# Mutations in a minibinder against a sortase

The target is a sortase from Actinomycetota.

Target sequence: MLPSYSANATSLIQAKTYKRVGTLSISKLKVTSPIYMGITDDVFNRGIGQWPGSAKPGTRGNLVLGGHRTSAQREFADIDRLRGGDIISISLGTKTHKYVVTGHMIVKPTSVWITDQTSSATLTLFSCHPKGKITSRYVVRAVLRT

Starting minibinder: YTEEDEIVDAIAIINSILGEPAEDPEHNEGAEKVDMSIRDSKKLLRMIDNFIKQFKKNKKAQRILKLYKKFVEKILKRKEKEEQ

Predicted complex (target, then binder):
């Protein structure tokens, strides 16, 4: 059963397409997943979602990606195994961008500041829970490897 | 990828941040349940204002976004009083 606040958004305005923005790979976790624009549950049921308005892979600014930990699409089930120095790769066309993990944190869902723009090229991964109970987000930070 | 997709994404952003308390944004009690800092509340209001400008020709989007705006304004005013 989907949370009612997502159902309210869908019932008012119906999304019709998925915009593919790249492929996420994390070798340590054996994760390879498409990235789509948006953070709706239907996106997370298909892969990883990019926070709309966040930076593009490989550019300066904060690229923000979300994924489920506990649903059928559990790409972020094991992101708590990531440690400083681990590599996260994002492929777009023929280019691959590698980000190096710098740390992690646990935040409240209302901690909008994790999406704040950065001056350098950074990556923020956050966990999403299926609808029902949302008590915290697991967040991984990384920087583009030059 | 259409304007409708962009509007659904905007609403999903707001719901992802506010959660279940904002399920019915006309409801007063929901705003009292949200623990959000003054800084994050102001950031969310700026995001909502930008969405309102972006989707100004869509009447449904305007109605929904303005409801969320009032909801978040309630959170901010409460937090500002608590810190004064």
């Amino acid at each position: 059963m989907l949370p009612s606040y997502s159902a309210n958004a869908t019932s008012l305005i119906q999304a019709k397409t998925y915009k593919r923005v790249g492929t996420l790979s994390i070798s340590k976790l054996k994760v390879t997943s498409p990235i789509y624009m948006g953070i709706t549950d239907d996106v997370f049921n298909r892969g990883i979602g990019q926070w709309p308005g966040s930076a593009k892979p490989g550019t300066r600014g904060n690229l923000v990606l979300g994924g489920h930990r506990t649903s059928a699409q559990r790409e972020f089930a094991d992101i708590d195994r990531l440690r400083g120095g681990d590599i996260i790769s994002i492929s777009l066309g023929t280019k691959t961008h590698k980000y190096v993990v710098t740390g992690h944190m646990i935040v409240k869902p209302t901690s909008v500041w994790i999406t704040d723009q950065t001056s350098s090229a950074t990556l923020t991964l956050f966990s999403c829970h299926p609808k029902g109970k949302i008590t915290s987000r697991y967040v991984v930070r990384a920087v583009l490897r030059t | 990828y259409t304007e409708e997709d962009e509007i659904v994404d905007a609403i999903a952003i707001i719901n992802s941040i506010l959660g279940e308390p904002a399920e019915d944004p006309e409801h007063n009690e929901g705003a009292e349940k949200v623990d959000m800092s003054i800084r994050d509340s102001k950031k969310l209001l700026r995001m909502i204002d930008n969405f309102i400008k972006q989707f100004k020709k869509n009447k449904k989007a305007q109605r929904i976004l303005k409801l969320y705006k009032k909801f978040v304004e309630k959170i901010l005013k409460r937090k500002e009083k608590e810190e004064q």

All structures and outcomes here are computed predictions, and none has been tested experimentally.

## Trial 1: K60E

Problem: Is the K60E variant predicted to bind worse than the starting design?

Solution: No, better. In the binder's fourth helix, K60 only grazes target L12, whereas E60 rests against target L2. The shorter, acidic side chain may suit this region, though the contacts do not explain why. This variant becomes the current lead.

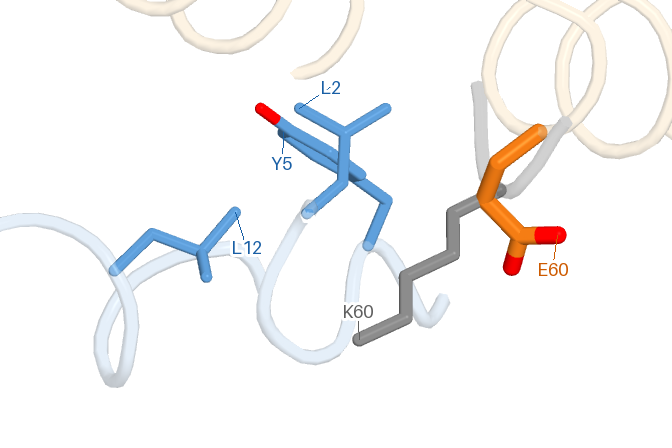
K60E near target L2, Y5 and L12, with the old side chain gray, the new one orange and target residues blue. The close-ups each come from a single predicted structure, whose polar contacts are dashed; the text goes by what most predictions agree on, which may be fewer bonds.

## Trial 2: D5S/M36Q

Problem: Would D5S/M36Q tighten or loosen the predicted grip?

Solution: Loosen it greatly. D5, in the first helix, lies against target K16, and the loop residue M36 against target T110. The variant cannot be placed reliably, so the lost charge and the lost hydrophobic side chain both remain suspects.

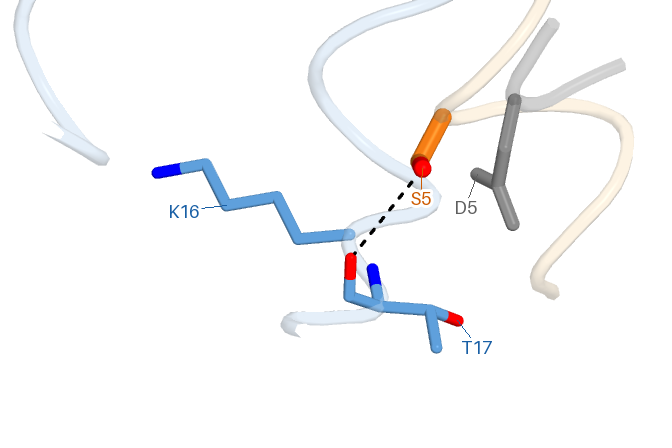
D5S with target K16 and T17.

## Trial 3: M36H

Problem: Does the M36H variant still hold on as well in the model?

Solution: No, far less well. Methionine leans on target T110, but with histidine no dependable complex emerges. Since glutamine also appeared in a much weaker design, this spot probably prefers a flexible, nonpolar side chain.

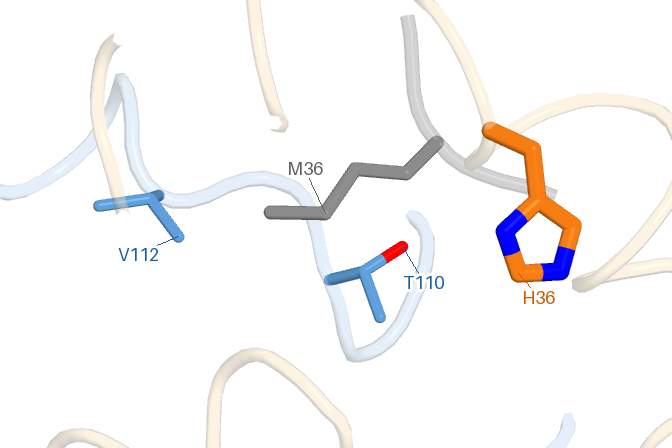
M36H with target T110 and V112.

## Trial 4: I7V/D40E

Problem: Would I7V/D40E hurt the predicted grip?

Solution: Yes, severely. In the first helix, V7 gives up isoleucine's contacts with target L2 and Y5. In the third, D40 nestles against target S111, V112 and W113, hydrogen bonding to the backbone of the last two. The longer E40 instead meets target T110 and forms a salt bridge with target K108. The binder moves, losing the bonds from its D35 to target T110 and its R39 to target D116. Either mutation could be responsible.

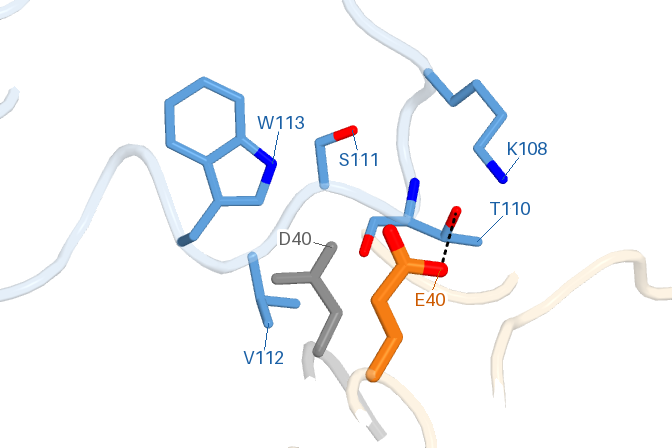
D40E with target K108 and T110 through W113.

## Trial 5: S16Q/A22L

Problem: So if I introduce S16Q/A22L, does predicted binding go down?

Solution: No, it holds about steady. Q16, in the first helix, keeps serine's hydrogen bonds to target R137, touches target I39 and W51, and bonds to the I39 backbone. In a loop, L22 reaches target Y5, where alanine had no lasting partner. The added contacts bring no clear gain, and the current lead stays.

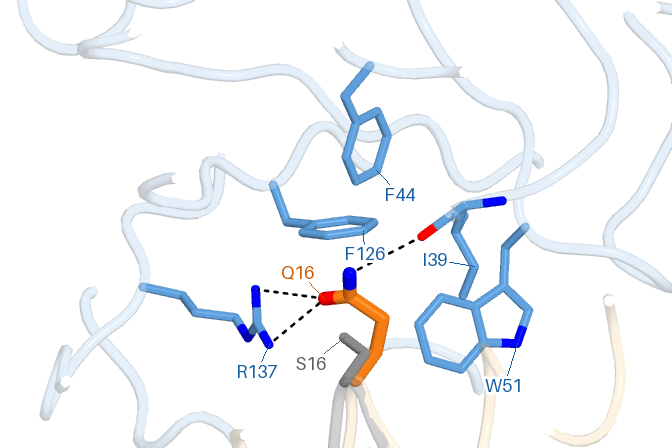
S16Q with target I39, W51 and R137.

## Trial 6: I11L/D40E

Problem: What is the predicted binding outcome of I11L/D40E?

Solution: A large reduction. Position 11, in the first helix, trades a glancing contact with target A9 for one with target Y5. E40 retains only a contact with target V112, losing aspartate's hydrogen bonds. The binder settles differently, making a few new contacts but breaking its R39 salt bridge to target D116. D40E is common to two such losses, suggesting that one extra methylene spoils the fit.

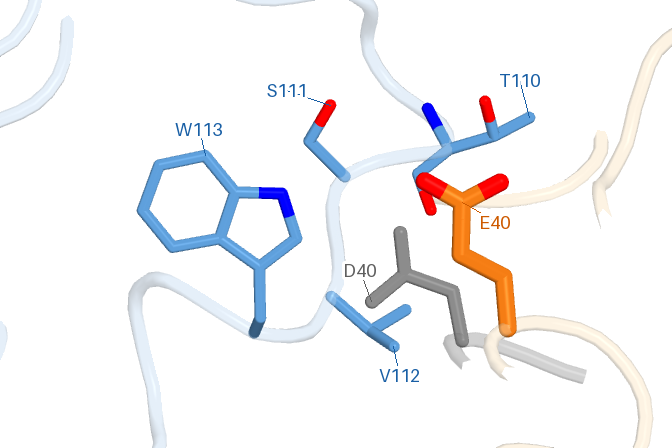
D40E with target T110 through W113.

## Trial 7: Y1F/A61L

Problem: Is the Y1F/A61L variant predicted to bind worse than the current lead?

Solution: Yes, far worse. The binder's terminal Y1 lies against target K19 and M37, while A61, in the fourth helix, skims target L2. The variant has no trustworthy placement, leaving open whether the missing hydroxyl or the added bulk matters.

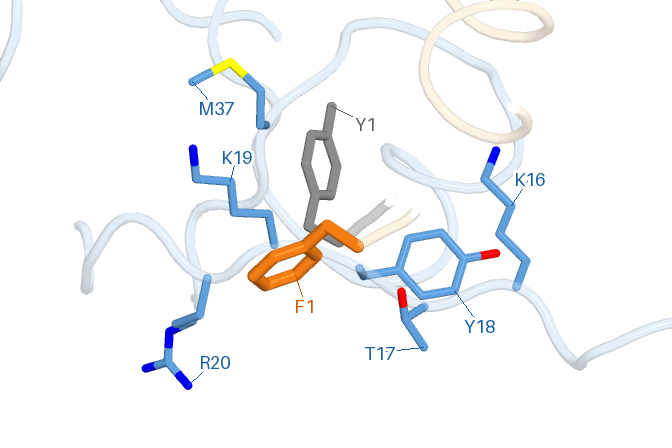
Y1F with target K19, M37 and nearby residues.

## Trial 8: R39H

Problem: Would R39H tighten or loosen the modelled grip?

Solution: Loosen it. R39, in the third helix, forms a salt bridge with target D116, which histidine reduces to a hydrogen bond. Shorter and mostly uncharged, histidine is probably a poorer partner for the carboxylate.

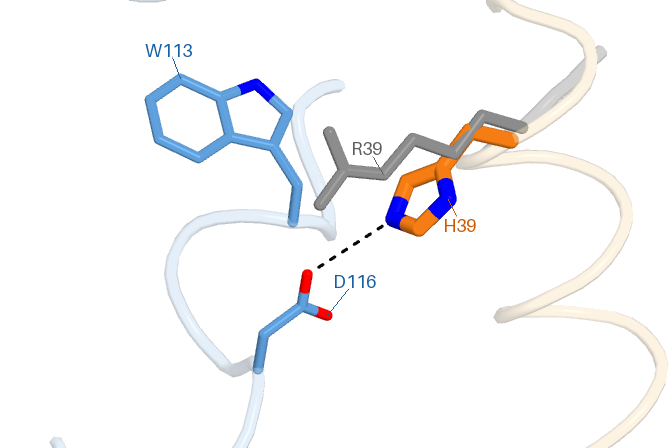
R39H with target W113 and D116.

## Trial 9: E4K/I11L

Problem: Does the E4K/I11L variant still hold on as well in the model?

Solution: Yes, and even better. In the first helix, E4 only brushes target M1, L2 and Y5, whereas K4 lies against target L12. L11 also edges toward that leucine while staying near target A9, although binder I64 loses target Y5. Covering the hydrophobic L12 may help, but neither mutation can be credited alone. Both join the current lead.

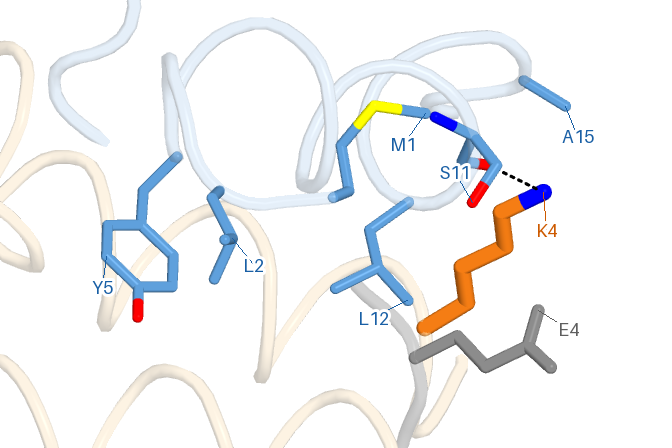
E4K with target M1, L2, Y5 and L12.

## Trial 10: A12R/E26K

Problem: Would A12R/E26K hurt the predicted grip?

Solution: Yes, badly. A12, in the first helix, fits against target I39 and T40. Arginine keeps T40 and gains a salt bridge with target D42, but loses I39 and approaches the like charge of target K16. In the loop, K26 swaps glutamate's contact with target L2 for a hydrogen bond to its backbone. Binder D9 also loses target P52. Repulsion or crowding may outweigh the new bonds.

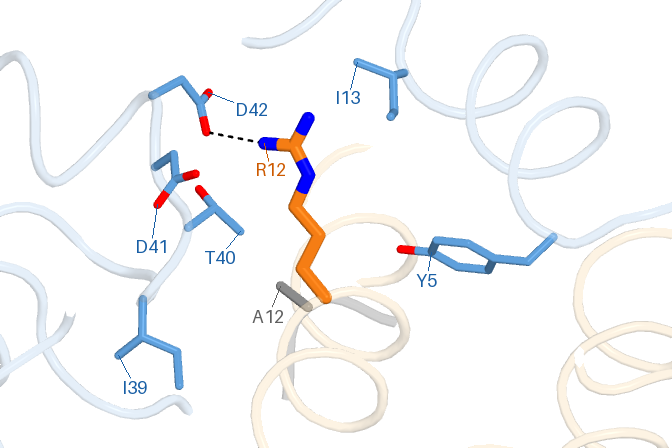
A12R with target I39, T40 and D42.

## Trial 11: E23Q

Problem: So if I introduce E23Q, does predicted binding go down?

Solution: No, it stays about level. The loop residue E23 only grazes target S4, Y5, S6 and K131, and Q23 finds no consistent partner. The charge appears to matter little here, and the current lead is unchanged.

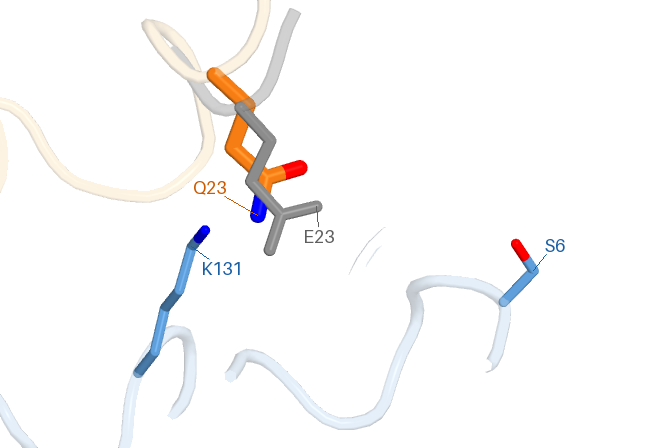
E23Q with target S6 and K131.

## Trial 12: V8I/A12Y

Problem: What is the predicted binding outcome of V8I/A12Y?

Solution: A steep drop. In the first helix, I8 keeps valine's contact with target L12 but loses target I13. Y12 retains target I39 and T40 and adds hydrogen bonds to target D41, while the third helix gains contacts too. These gains do not explain the loss, though the larger side chains may strain the fit.

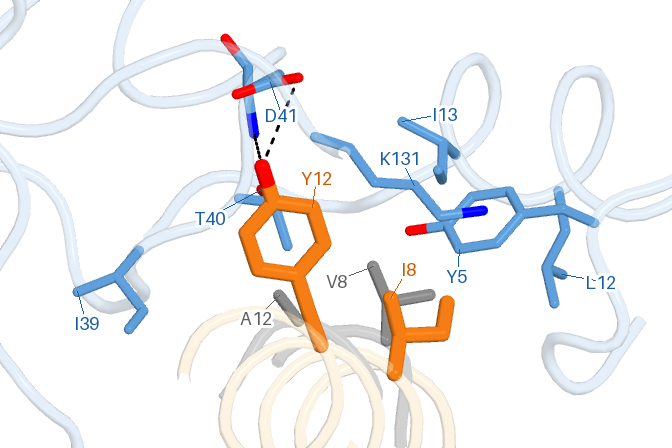
V8I/A12Y with target L12, I13, I39, T40 and D41.

## Trial 13: E26Y/D40F

Problem: Is the E26Y/D40F variant predicted to bind worse than the current lead?

Solution: Yes, much worse. E26 touches target L2, and D40 bonds to the backbone of target V112 and W113. No reliable complex is predicted for the variant. Phenylalanine cannot make those bonds, a plausible cause, although Y26 may contribute.

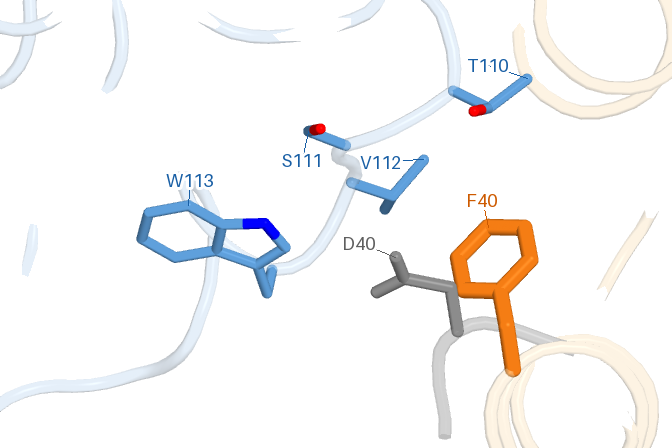
D40F with target T110 through W113.

## Trial 14: D5E/K43E

Problem: Would D5E/K43E tighten or loosen the predicted grip?

Solution: Loosen it sharply. E5 stays against target K16 and T17 and keeps aspartate's hydrogen bond to the T17 backbone, but loses the one to its side chain. In the third helix, E43 still touches target V112 but forfeits lysine's salt bridge with target D116. Binder D40 also loses its bond to V112. An acid near D116 is probably unwelcome, though the two effects cannot be separated.

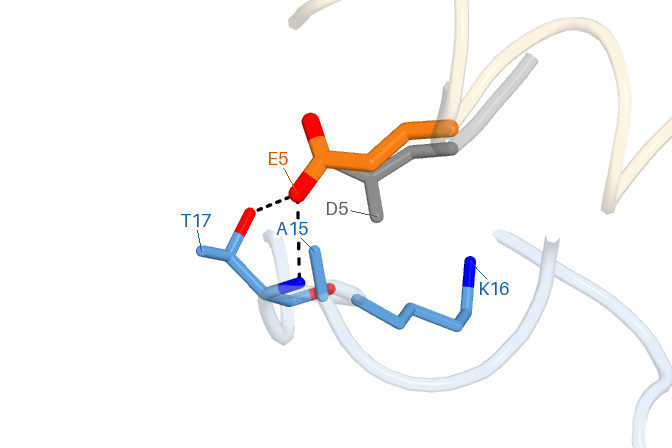
D5E with target A15, K16 and T17.

## Trial 15: N15Y/E23Q

Problem: Does the N15Y/E23Q variant still hold on as well in the model?

Solution: Yes, and better still. N15, in the first helix, has no lasting partner, but Y15 lies against target L2, P3 and Y5, a nonpolar patch suited to an aromatic ring. Q23 goes from glutamate's fleeting contacts to resting on target Y5 and pairing backbones with target S6. Binder E26 gains target N8, while binder V8 loses target L12. Because E23Q alone changed little, tyrosine probably drives the gain, perhaps with help from Q23. Both enter the current lead.

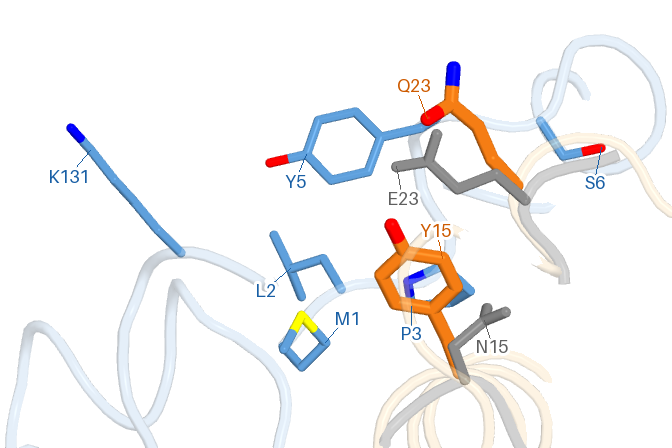
N15Y/E23Q with target L2, P3, Y5 and S6.

## Trial 16: A12P/D24E

Problem: Would A12P/D24E hurt the predicted grip?

Solution: Yes, greatly. P12 keeps target T40 but loses target I39. In the loop, E24 gives up aspartate's hydrogen bond to target N8 and merely brushes target L2. The binder repositions, and its D5 leaves target K16 and T17. Proline may distort the first helix, though D24E could share the blame.

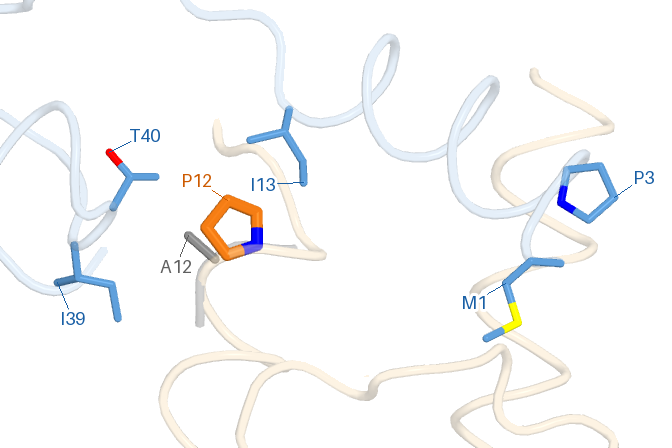
A12P with target I39 and T40.

## Trial 17: D40L/M47L

Problem: So if I introduce D40L/M47L, does predicted binding go down?

Solution: Yes, it drops steeply. Leucine cannot replace D40's hydrogen bonds to target V112 and W113, while M47, also in the third helix, only skims target W51 and V112. The variant's placement is uncertain. Losing aspartate is the likelier cause, although it is never changed alone.

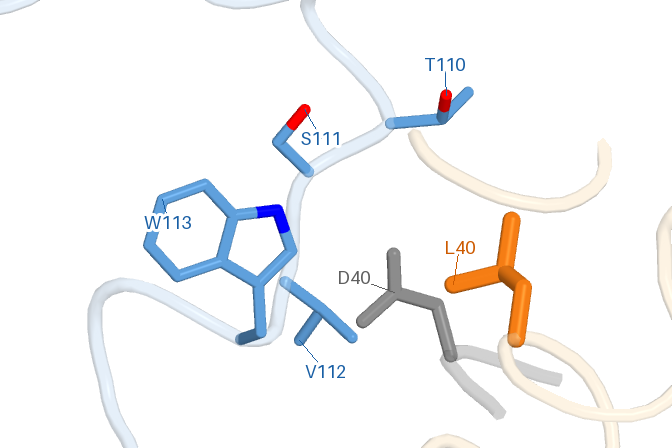
D40L with target T110 through W113.

## What this target wants

The best design carries E4K/I11L/N15Y/E23Q/K60E. It is predicted to bind far better than the start, with a confidently modelled interface.

Final minibinder: YTEKDEIVDALAIIYSILGEPAQDPEHNEGAEKVDMSIRDSKKLLRMIDNFIKQFKKNKEAQRILKLYKKFVEKILKRKEKEEQ

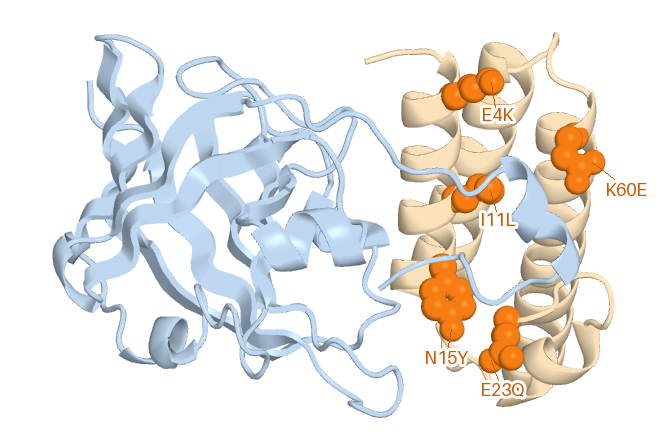
The final complex, with the target pale blue, the binder pale orange and side chains that differ from the start as orange spheres.

Along target K108 to D116, the predictions favor aspartate at binder position 40 for backbone hydrogen bonds, positive side chains at 39 and 43 for target D116, and flexible, nonpolar methionine at 36. Binder D35 adds a salt bridge to target K108.

In the first helix, they favor keeping the small A12 against target I39 and T40, and D5 bonded to target T17. Binder I13 and I17, never varied, cover target W51. Position 16 bonds to target R137 as either serine or glutamine, and binder Y1 rests on target K19 and M37.

The predicted gains come around the target's N-terminal stretch, with aromatic Y15 against target L2, P3 and Y5, and Q23 beside target Y5 and S6. Binder K4, L11 and E60 are also favored, the last two ending up against target L12.

The predictions argue against histidine at binder positions 36 or 39. Less directly, because these mutations came in pairs, they discourage replacing D40, putting bulk or proline at 12, or placing an acid at 43. Extra contacts alone do not guarantee better predicted binding.